The problem at this site on a Barstar family protein from Sphingomonadaceae is to cover exposed aromatic rings while satisfying the charges among them. Its helices and loops carry several carboxylates and an arginine, groups that are costly to take out of water without a polar partner. The binder is an antibody Fv. Every structure and every effect on binding described here is a computational prediction, not a measurement.

Target sequence: MRTIELDASNWRSFPDFYEALLAGLGAPDWHGRNLDALIDSMVYGGINTIERPFRIQVIGVATAGKDAVDELRNAIVALVEEGAECVISGDCASIEIGPAGKAD

Starting Fv: VH: EVQLVESGGGLVKPGGSLKLSCAASGFTVSKHFMSWVRQTPEKRLEWVAMIKKHRGEKYYPDSVKGRFTISRDNAKNTLYLQMSSLRSEDTAMYYCARDNAHPPSEYWGQGTLVTVSS VL: DIQMTQSPASQSASLGESVTITCLASQTISRNLAWYQQKPGKSPQLLIYAASYLVDGVPSRFSGSGSGTKFSFKISSLQAEDFVSYYCQQYLSYPYTFGGGTKLEIK

Predicted starting complex, target first:
């Protein structure tokens, strides 16, 4: 399983979250910076260089700006609803997107 | 080619109901975000409903919430807008559009006119 | 809801001139901004998405820029067919909202 590490320590606002995550996923420059676009590319695939299964490991969350952390939490909620395994605690977060079609 | 053809518009009295249809071809409706957007006589564009791909979660602005319902029929590859409790301010040209959340509305139909008048 | 303030509401210009249209968002929308053209009697047509990306087939005289709350749309070297209406739209969050529009008229 491919793991992408993101350093959140310098994130100030929600756009910083999207820029870091999308760069890590190898997203095209036109990728939407919104939760619906993230679900489309991360869960349904066919857009980013990185395809499921993969893991996103985020470090430095404790020093990130509140607005950026709030959007990370919003993304986690949305992805868990799509079957992702996610954890956020203290200074770290992880998002794991397993193989497609397993649960249904 | 991708095509969207709206129908079902017409004249209706305030408080009335109307169901709009959008026949789609060249793609599968359930695999895309689909929206209804209206244009008022003053030429303002207003997004009025969206249904997400796959699970089909639905979203509405407060101006129509509780009165309008977006739906789709996958067997007919058709999107619908059920409108009820219509008001004069609902008078508009109604467009259906295909959306993918990256660009929001790349393909539009020609529109169907709804006139709410006493 | 995110309000989009588009200006000007109308603009007169001559062939070959350049014009700039502005949209202001009431809160940051990152780059979740689209520009549409609407010819009389037709539905809107997407020209630009992600603030600055041209749809295939859109002439290079059209451009967009901005991020956050302030966005600009520019037409360089105006052609006769460009004297129509233009709208911005945010697509960060529901409800998606449009600017009030700009009608471009030939002098």
């Amino acid at each position: 399983m491919r793991t992408i590490e993101l350093d959140a320590s310098n994130w100030r606002s929600f756009p910083d979250f999207y820029e870091a995550l999308l760069a890590g996923l190898g997203a095209p420059d036109w990728h939407g910076r919104n939760l619906d676009a993230l679900i489309d590319s991360m869960v349904y695939g066919g857009i980013n260089t990185i395809e499921r299964p993969f893991r996103i490991q985020v470090i430095g969350v404790a020093t990130a700006g509140k607005d950026a952390v709030d959007e990370l939490r919003n993304a986690i909620v949305a992805l868990v609803e799509e079957g992702a395994e996610c954890v956020i605690s203290g200074d770290c977060a992880s998002i794991e997107i397993g193989p497609a079609g397993k649960a249904d | 080619e991708v095509q969207l053809v709206e129908s079902g518009g017409g004249l209706v009295k305030p408080g009335g109901s109307l169901k709009l249809s959008c026949a789609a071809s060249g793609f599968t409706v359930s695999k895309h975000f689909m929206s209804w957007v209206r244009q008022t006589p003053e030429k303002r564009l207003e997004w009025v409903a969206m249904i997400k791909k796959h699970r089909g979660e639905k979203y509405y602005p407060d101006s129509v919430k509780g009165r309008f319902t977006i739906s789709r029929d996958n067997a007919k590859n058709t999107l619908y807008l059920q409108m009820s409790s219509l008001r004069s301010e609902d008078t508009a040209m109604y467009y259906c559009a295909r959306d993918n959340a990256h660009p929001p509305s790349e393909y539009w139909g020609q529109g169907t006119l709804v006139t709410v008048s006493s | 809801d995110i309000q989009m303030t588009q200006s000007p509401a109308s603009q007169s210009a001559s062939l070959g001139e350049s014009v700039t249209i502005t949209c202001l968002a009431s809160q940051t929308i990152s780059r979740n901004l689209a520009w549409y053209q609407q010819k009389p009697g037709k539905s809107p047509q997407l020209l630009i998405y992600a603030a600055s990306y041209l749809v295939d087939g859109v002439p290079s005289r059209f451009s967009g820029s901005g991020s956050g709350t302030k966005f600009s749309f520019k037409i360089s070297s105006l052609q006769a067919e460009d004297f129509v209406s233009y709208y911005c739209q945010q697509y960060l969050s529901y409800p998606y909202t449009f600017g009030g529009g700009t009608k471009l008229e030939i002098k």

H: and L: mark the Fv's heavy and light chains, each numbered sequentially, and residues without a prefix belong to the target. Each mutant is built on and compared with the reference, the best design so far, which is initially the starting Fv.

What do L:Thr28→Pro, L:Ser30→Ala and L:Ala50→Tyr do together? In CDR-L1, the threonine touches Phe14 and the serine touches Phe14 and Pro15. The alanine, in CDR-L2, lies against Trp30.

Result: The mutant is a far poorer predicted binder. It cannot be placed reliably on the target, so its contacts are unknown. Tyrosine may crowd Trp30, or proline may distort CDR-L1.

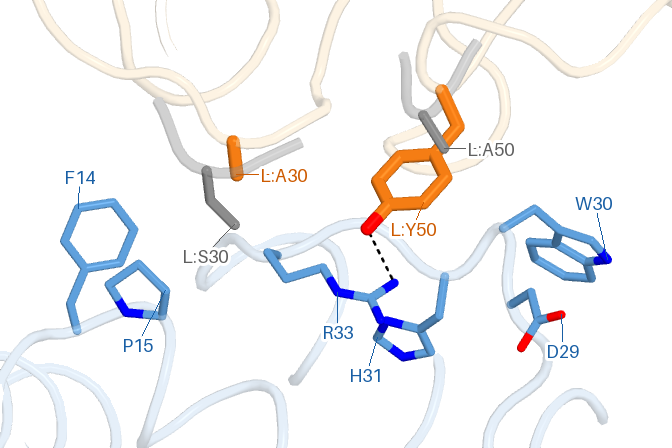
L:Ala50→Tyr and L:Ser30→Ala near Phe14, Pro15 and Trp30, with old side chains gray, new ones orange and target residues blue. The close-ups each come from a single predicted structure, whose polar contacts are dashed; the text follows the consensus of the predictions, so the two can differ.

How does the Fv respond to L:Arg31→Gln, L:Tyr91→Phe and L:Tyr94→Phe? The arginine sits near the like charge of Arg33. In CDR-L3, L:Tyr91 grazes Asn34, while L:Tyr94 rests against Asp36 and hydrogen-bonds to it.

Result: Predicted affinity decreases sharply, and no dependable binding arrangement emerges. Phenylalanine lacks the hydroxyl that partners Asp36, a plausible cost, though the other changes may contribute.

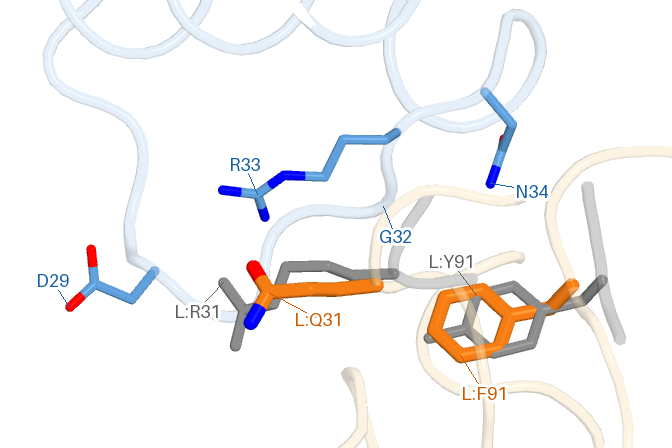
L:Arg31→Gln and L:Tyr91→Phe overlaid on the reference pose, near Asp29, Arg33 and Asn34.

What follows from H:Phe33→Met with L:Ser30→Asp? The CDR-H1 phenylalanine lies against Asp36, and the serine against Phe14 and Pro15.

Result: The pair is predicted to improve binding greatly, and the mutant becomes the reference. Methionine keeps the Asp36 contact. Aspartate retains the serine's neighbours and adds a salt bridge to Arg33, against which L:Arg31 now settles. Offsetting that positive charge is a likely benefit, although methionine may share the credit.

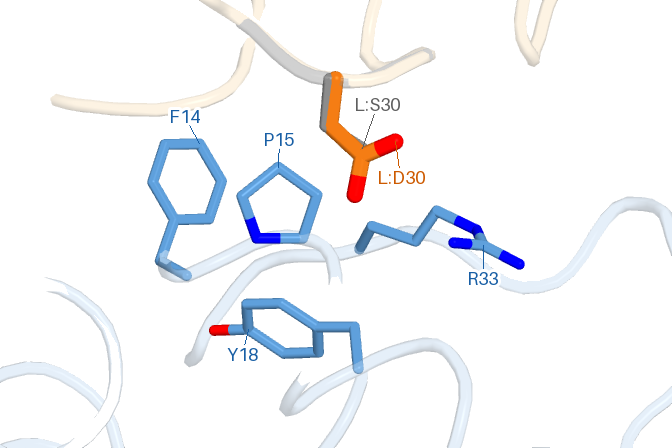
L:Ser30→Asp beside Phe14, Pro15 and Arg33.

What is the effect of H:Val29→Ile, L:Asp30→Ser and L:Tyr96→Arg? The CDR-H1 valine has no lasting target contact, the aspartate pairs with Arg33, and the CDR-L3 tyrosine hydrogen-bonds to Asp36.

Result: This combination is expected to hurt badly. Isoleucine stays clear of the target, serine touches only Phe14, and arginine forms a salt bridge with Asp36. The new bridge may be poor compensation for the lost one, since H:Lys52 already pairs with Asp36.

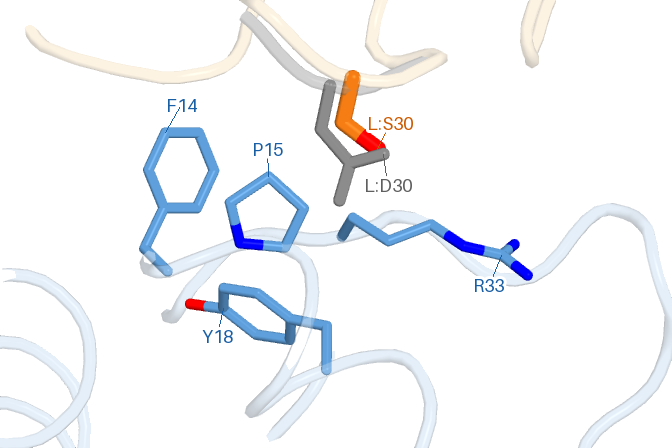
L:Asp30→Ser among Phe14, Pro15 and Arg33.

How do H:His54→Ile and L:Asn32→Leu fare? The CDR-H2 histidine contacts Tyr44. The CDR-L1 asparagine lies along Arg33, hydrogen-bonding to its backbone and to Asn34.

Result: The mutant underperforms severely in silico, with no trustworthy placement on the target. Leucine is close to asparagine in size, but its side chain can make neither hydrogen bond, which may explain part of the loss.

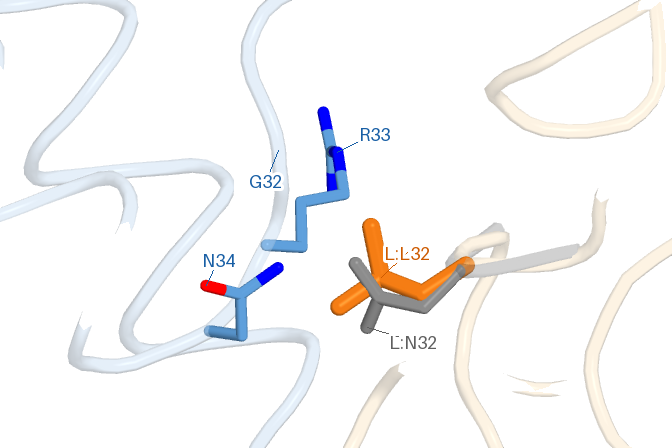
L:Asn32→Leu overlaid on the reference pose, beside Gly32, Arg33 and Asn34.

What comes of H:Ala101→Pro with L:Arg31→Lys? The alanine, in CDR-H3, touches Asp36 and Ala37, while the arginine leans against the similarly charged Arg33.

Result: Predicted affinity increases, and both changes enter the reference. Proline extends the contact to Asp40, lysine only brushes Arg33, and H:His102 trades its hydrogen bond to Asp40 for simple contact. A stiffer loop or reduced repulsion could be responsible.

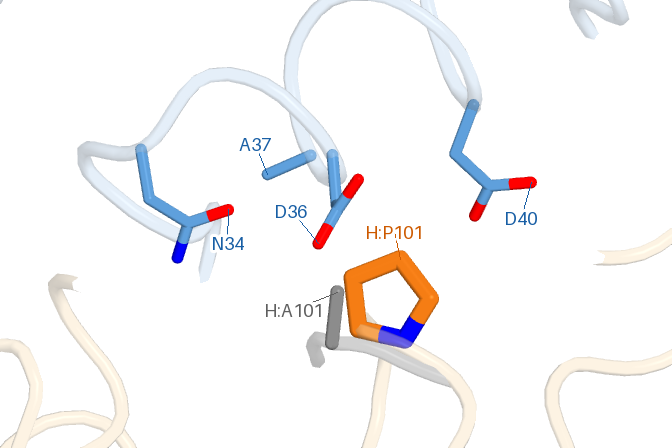
H:Ala101→Pro beside Asn34, Asp36, Ala37 and Asp40.

What happens with L:Ile29→Thr, L:Asp30→Ala and L:Tyr96→Lys? The CDR-L1 isoleucine skims Phe14, the aspartate bridges to Arg33, and the tyrosine hydrogen-bonds to Asp36.

Result: These changes are predicted to impair binding heavily. Alanine keeps Phe14 and Pro15 but loses Arg33, and neither threonine nor lysine holds a target contact. Giving up two polar links probably outweighs the hydrogen bond that H:His102 regains with Asp40.

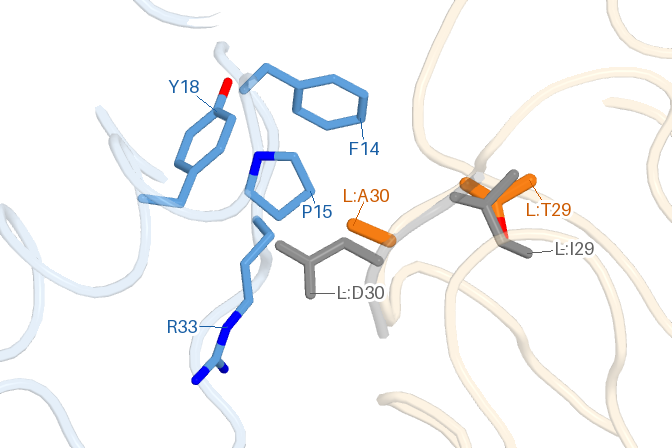
L:Asp30→Ala and L:Ile29→Thr near Phe14, Pro15 and Arg33.

How do H:Met33→His and L:Lys31→Arg affect the complex? The methionine rests on Asp36, and the lysine is at the fringe of Arg33.

Result: The mutant is a poorer predicted binder. Histidine still touches Asp36, while arginine again brings its charge close to Arg33. Either that repulsion or a less adaptable ring in place of methionine might be the cost.

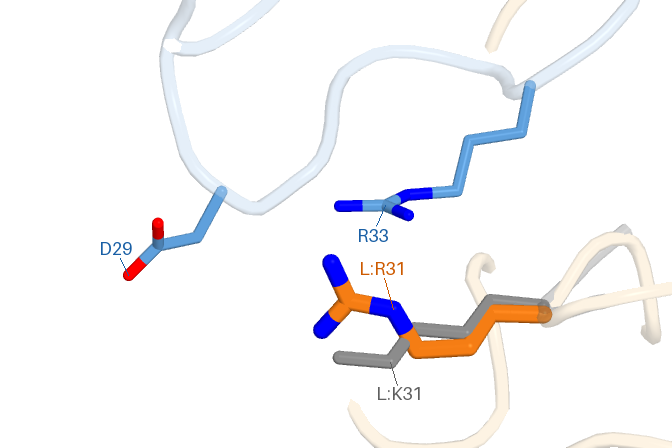
L:Lys31→Arg near Asp29 and Arg33.

What do H:Pro103→Arg, L:Lys31→Arg and L:Tyr53→Phe produce? The CDR-H3 proline makes no persistent target contact, the lysine brushes Arg33, and the CDR-L2 tyrosine lies against Trp30.

Result: The mutant outperforms the reference in silico and replaces it. Phenylalanine covers Asp29 as well as Trp30, L:Arg31 lies against Arg33, and H:Arg103 finds no lasting partner. In CDR-H3, the H:Pro101 backbone gains a hydrogen bond to Asn34 and H:His102 regains one to Asp40, so the loop may be better seated. Arginine at L:31 is evidently compatible with a predicted gain.

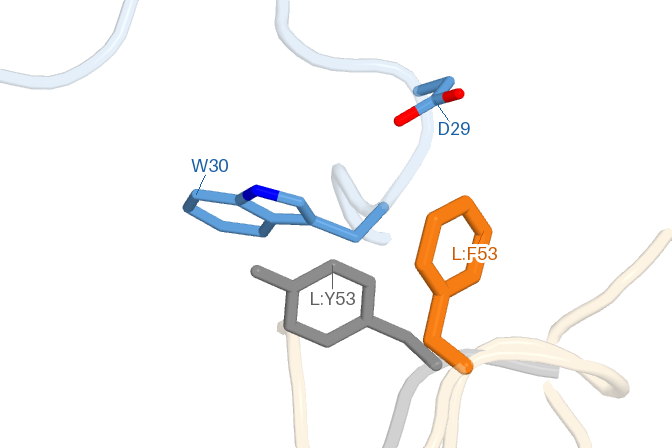
L:Tyr53→Phe beside Asp29 and Trp30.

What is the outcome of H:His54→Tyr with H:His102→Trp? The first histidine touches Tyr44. The second nestles among Trp30, His31, Ala37 and Ile47, hydrogen-bonding to Asp40 and the Gly32 backbone.

Result: Predicted affinity decreases steeply. Tyrosine keeps Tyr44 and tryptophan keeps the surrounding contacts, but both of the hydrogen bonds at H:102 disappear. This pocket probably suits histidine's compact ring and two nitrogens better than added bulk.

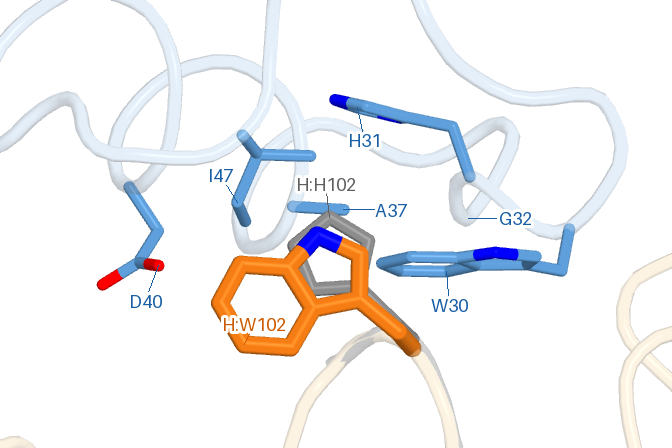
H:His102→Trp among Trp30, His31, Gly32, Ala37, Asp40 and Ile47.

Where do H:Pro101→Tyr and L:Asn32→Pro lead? The proline touches Asp36 and Ala37, its backbone bonded to Asn34. The asparagine hydrogen-bonds to Asn34 and the Arg33 backbone.

Result: They are expected to hurt a great deal. Tyrosine keeps the old contacts and reaches Asp40, but the new proline touches Arg33 with neither hydrogen bond. H:Met33 also leaves Asp36. Lost polar links and crowding by tyrosine are both plausible causes.

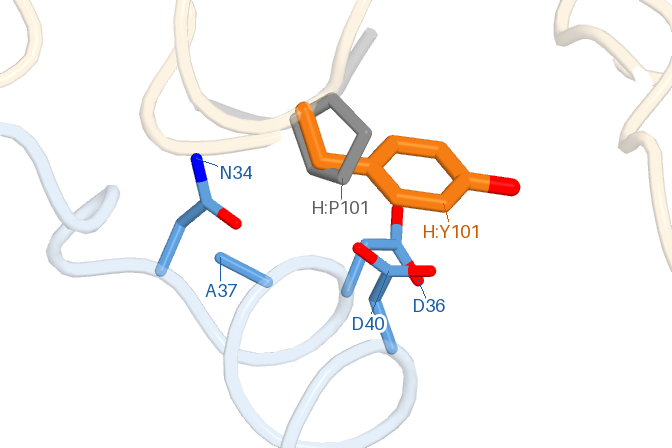
H:Pro101→Tyr next to Asn34, Asp36, Ala37 and Asp40.

What about H:His54→Gly with L:Asp30→Ser? The histidine lies against Tyr44, and the aspartate touches Phe14 and Pro15 while pairing with Arg33.

Result: The mutant underperforms in silico. Glycine loses Tyr44, serine keeps only Phe14 and Pro15, and L:Arg31 comes away from Arg33. Both changes remove an interaction, so both may contribute.

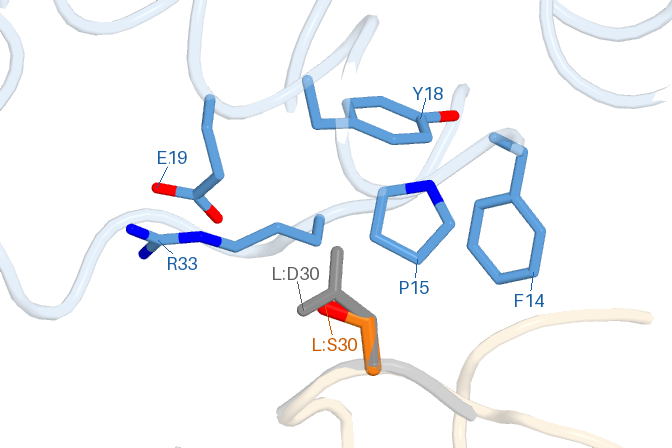
L:Asp30→Ser near Phe14, Pro15 and Arg33.

How does the Fv take L:Ala50→Pro and L:Leu92→Gln? The alanine meets Trp30, and the CDR-L3 leucine spans Phe14 and Asn34.

Result: Binding is predicted to be strongly impaired. Proline still meets Trp30, glutamine retains only Phe14, and H:Met33 loses Asp36. A polar amide may suit Phe14 less well than leucine does, or proline may strain CDR-L2.

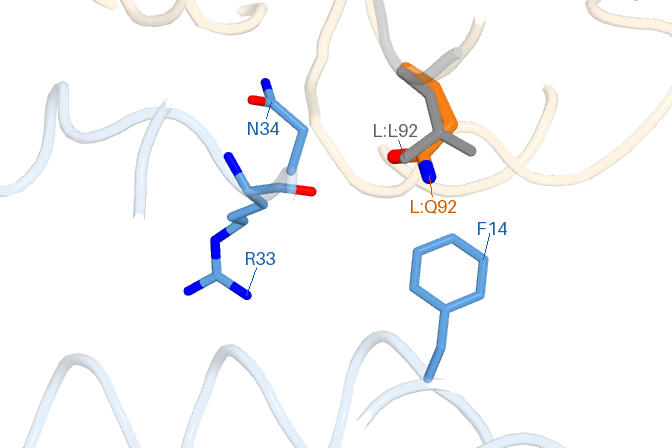
L:Leu92→Gln beside Phe14, Arg33 and Asn34.

What do H:Pro101→Ala and L:Phe53→Tyr, both starting residues, do here? The proline contacts Asn34, Asp36 and Ala37, and the phenylalanine covers Asp29 and Trp30.

Result: Predicted affinity is essentially unchanged, as are the contacts at both positions, and the reference stays. This mutant differs from the earlier reference that introduced H:Met33 and L:Asp30 only by H:Arg103. Since that design has been surpassed, the arginine seems to help, although no direct contact explains how.

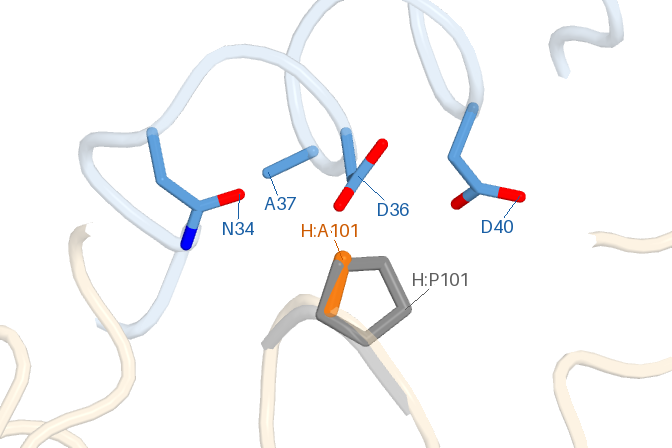
H:Pro101→Ala near Asn34, Asp36, Ala37 and Asp40.

How do L:Phe53→Leu and L:Leu92→Ala compare with the reference? The phenylalanine lies over Asp29 and Trp30, and the leucine against Phe14 and Asn34.

Result: The mutant is a poorer predicted binder. Leucine at L:53 holds only Trp30, while alanine loses Phe14 and scarcely reaches Asn34. The smaller side chains probably cover too little of the target.

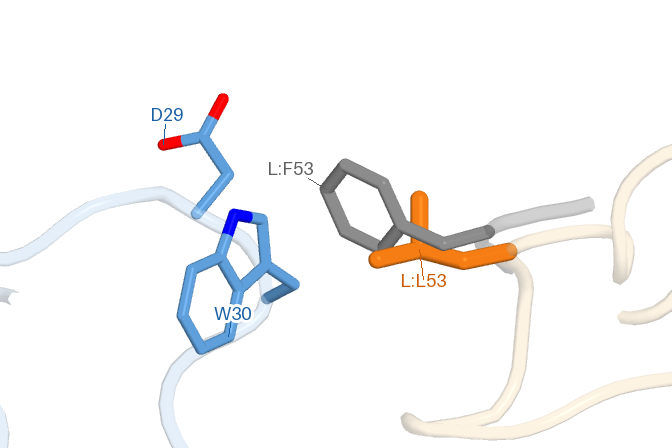
L:Phe53→Leu beside Asp29 and Trp30.

What is the effect of H:Pro101→Glu with L:Tyr49→Trp? The proline sits against Asp36 and Ala37, and the tyrosine, a framework residue, against Trp30.

Result: A large decrease in affinity is predicted. Tryptophan keeps the Trp30 contact, but glutamate brings its carboxylate close to Asp40, and H:Met33 loses Asp36. Repulsion on this acidic helix is a likely cause, though the larger ring at L:49 may also matter.

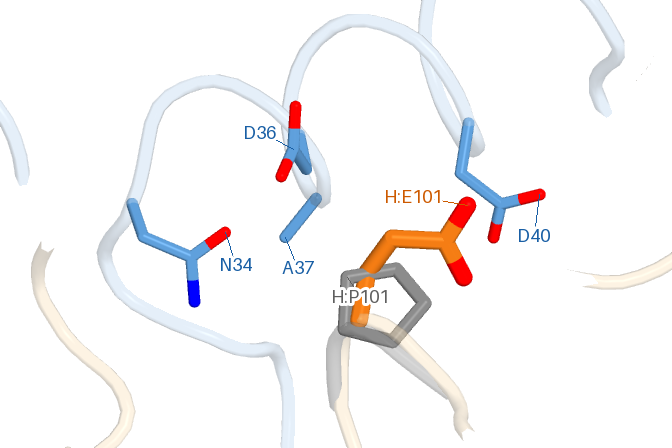
H:Pro101→Glu among Asn34, Asp36, Ala37 and Asp40.

What results from L:Thr28→Leu, L:Asp30→Tyr and L:Tyr94→His? The threonine touches Phe14, the aspartate pairs with Arg33, and the tyrosine hydrogen-bonds to Asp36.

Result: The mutant underperforms by a wide margin in silico. Leucine adds Pro15, histidine preserves the bond to Asp36, and the new tyrosine touches Arg33 and hydrogen-bonds to Glu19. The salt bridge is gone, however, and the added contacts apparently cannot replace it.

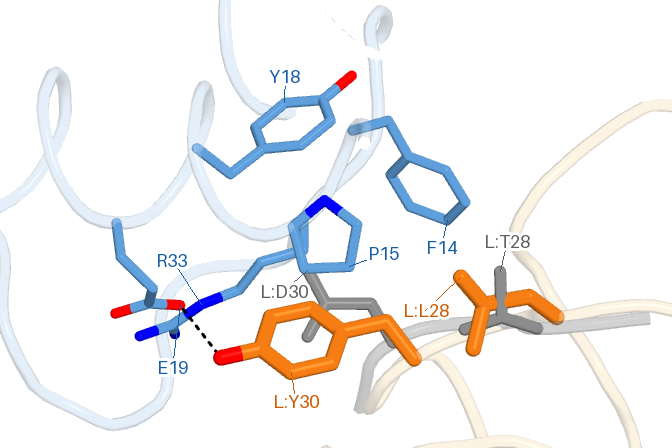
L:Asp30→Tyr and L:Thr28→Leu near Phe14, Pro15, Glu19 and Arg33.

The best design overall carries H:Phe33→Met, H:Ala101→Pro, H:Pro103→Arg, L:Ser30→Asp and L:Tyr53→Phe. It is a far better predicted binder than the starting Fv, and its interface is modelled with confidence.

Final Fv: VH: EVQLVESGGGLVKPGGSLKLSCAASGFTVSKHMMSWVRQTPEKRLEWVAMIKKHRGEKYYPDSVKGRFTISRDNAKNTLYLQMSSLRSEDTAMYYCARDNPHRPSEYWGQGTLVTVSS VL: DIQMTQSPASQSASLGESVTITCLASQTIDRNLAWYQQKPGKSPQLLIYAASFLVDGVPSRFSGSGSGTKFSFKISSLQAEDFVSYYCQQYLSYPYTFGGGTKLEIK

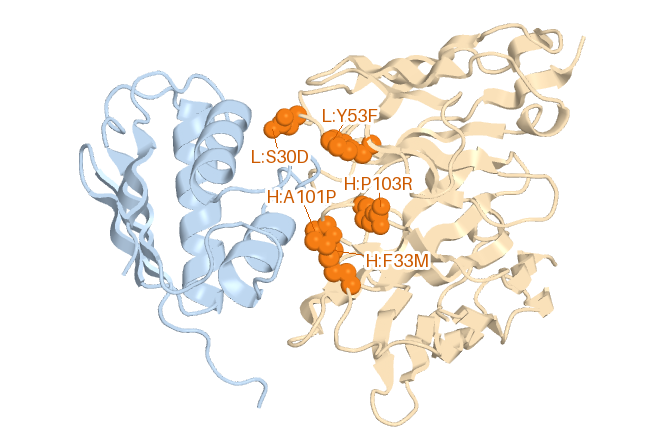
The final complex, with the target pale blue, the binder pale orange and side chains that differ from the start as orange spheres.

The predictions favor precise polar partners surrounded by close-fitting cover, though changes made in groups leave individual roles tentative. They favor aspartate at L:30 opposite Arg33, as every mutant that removes it underperforms in silico. Asparagine at L:32 bonds to the Arg33 backbone and Asn34, and histidine at H:102 links Gly32 to Asp40. The acidic patch is met by H:Lys52, H:Lys53 and H:Arg55, never varied here, which pair with Asp36, Asp40 and Glu82 respectively. Asp36 also takes hydrogen bonds from the CDR-L3 tyrosines and contact from H:Met33.

For cover, the predictions favor L:Tyr49, a small L:Ala50 and phenylalanine or tyrosine at L:53 around Trp30, with L:Leu92 on Phe14 and H:His54 on Tyr44. They accept proline or alanine at H:101 and appear to prefer arginine at H:103. They argue against bulk at H:101 or H:102, negative charge beside Asp40, shrinking the side chains that cover the target's rings, and trading a salt bridge or hydrogen bond for extra surface contact.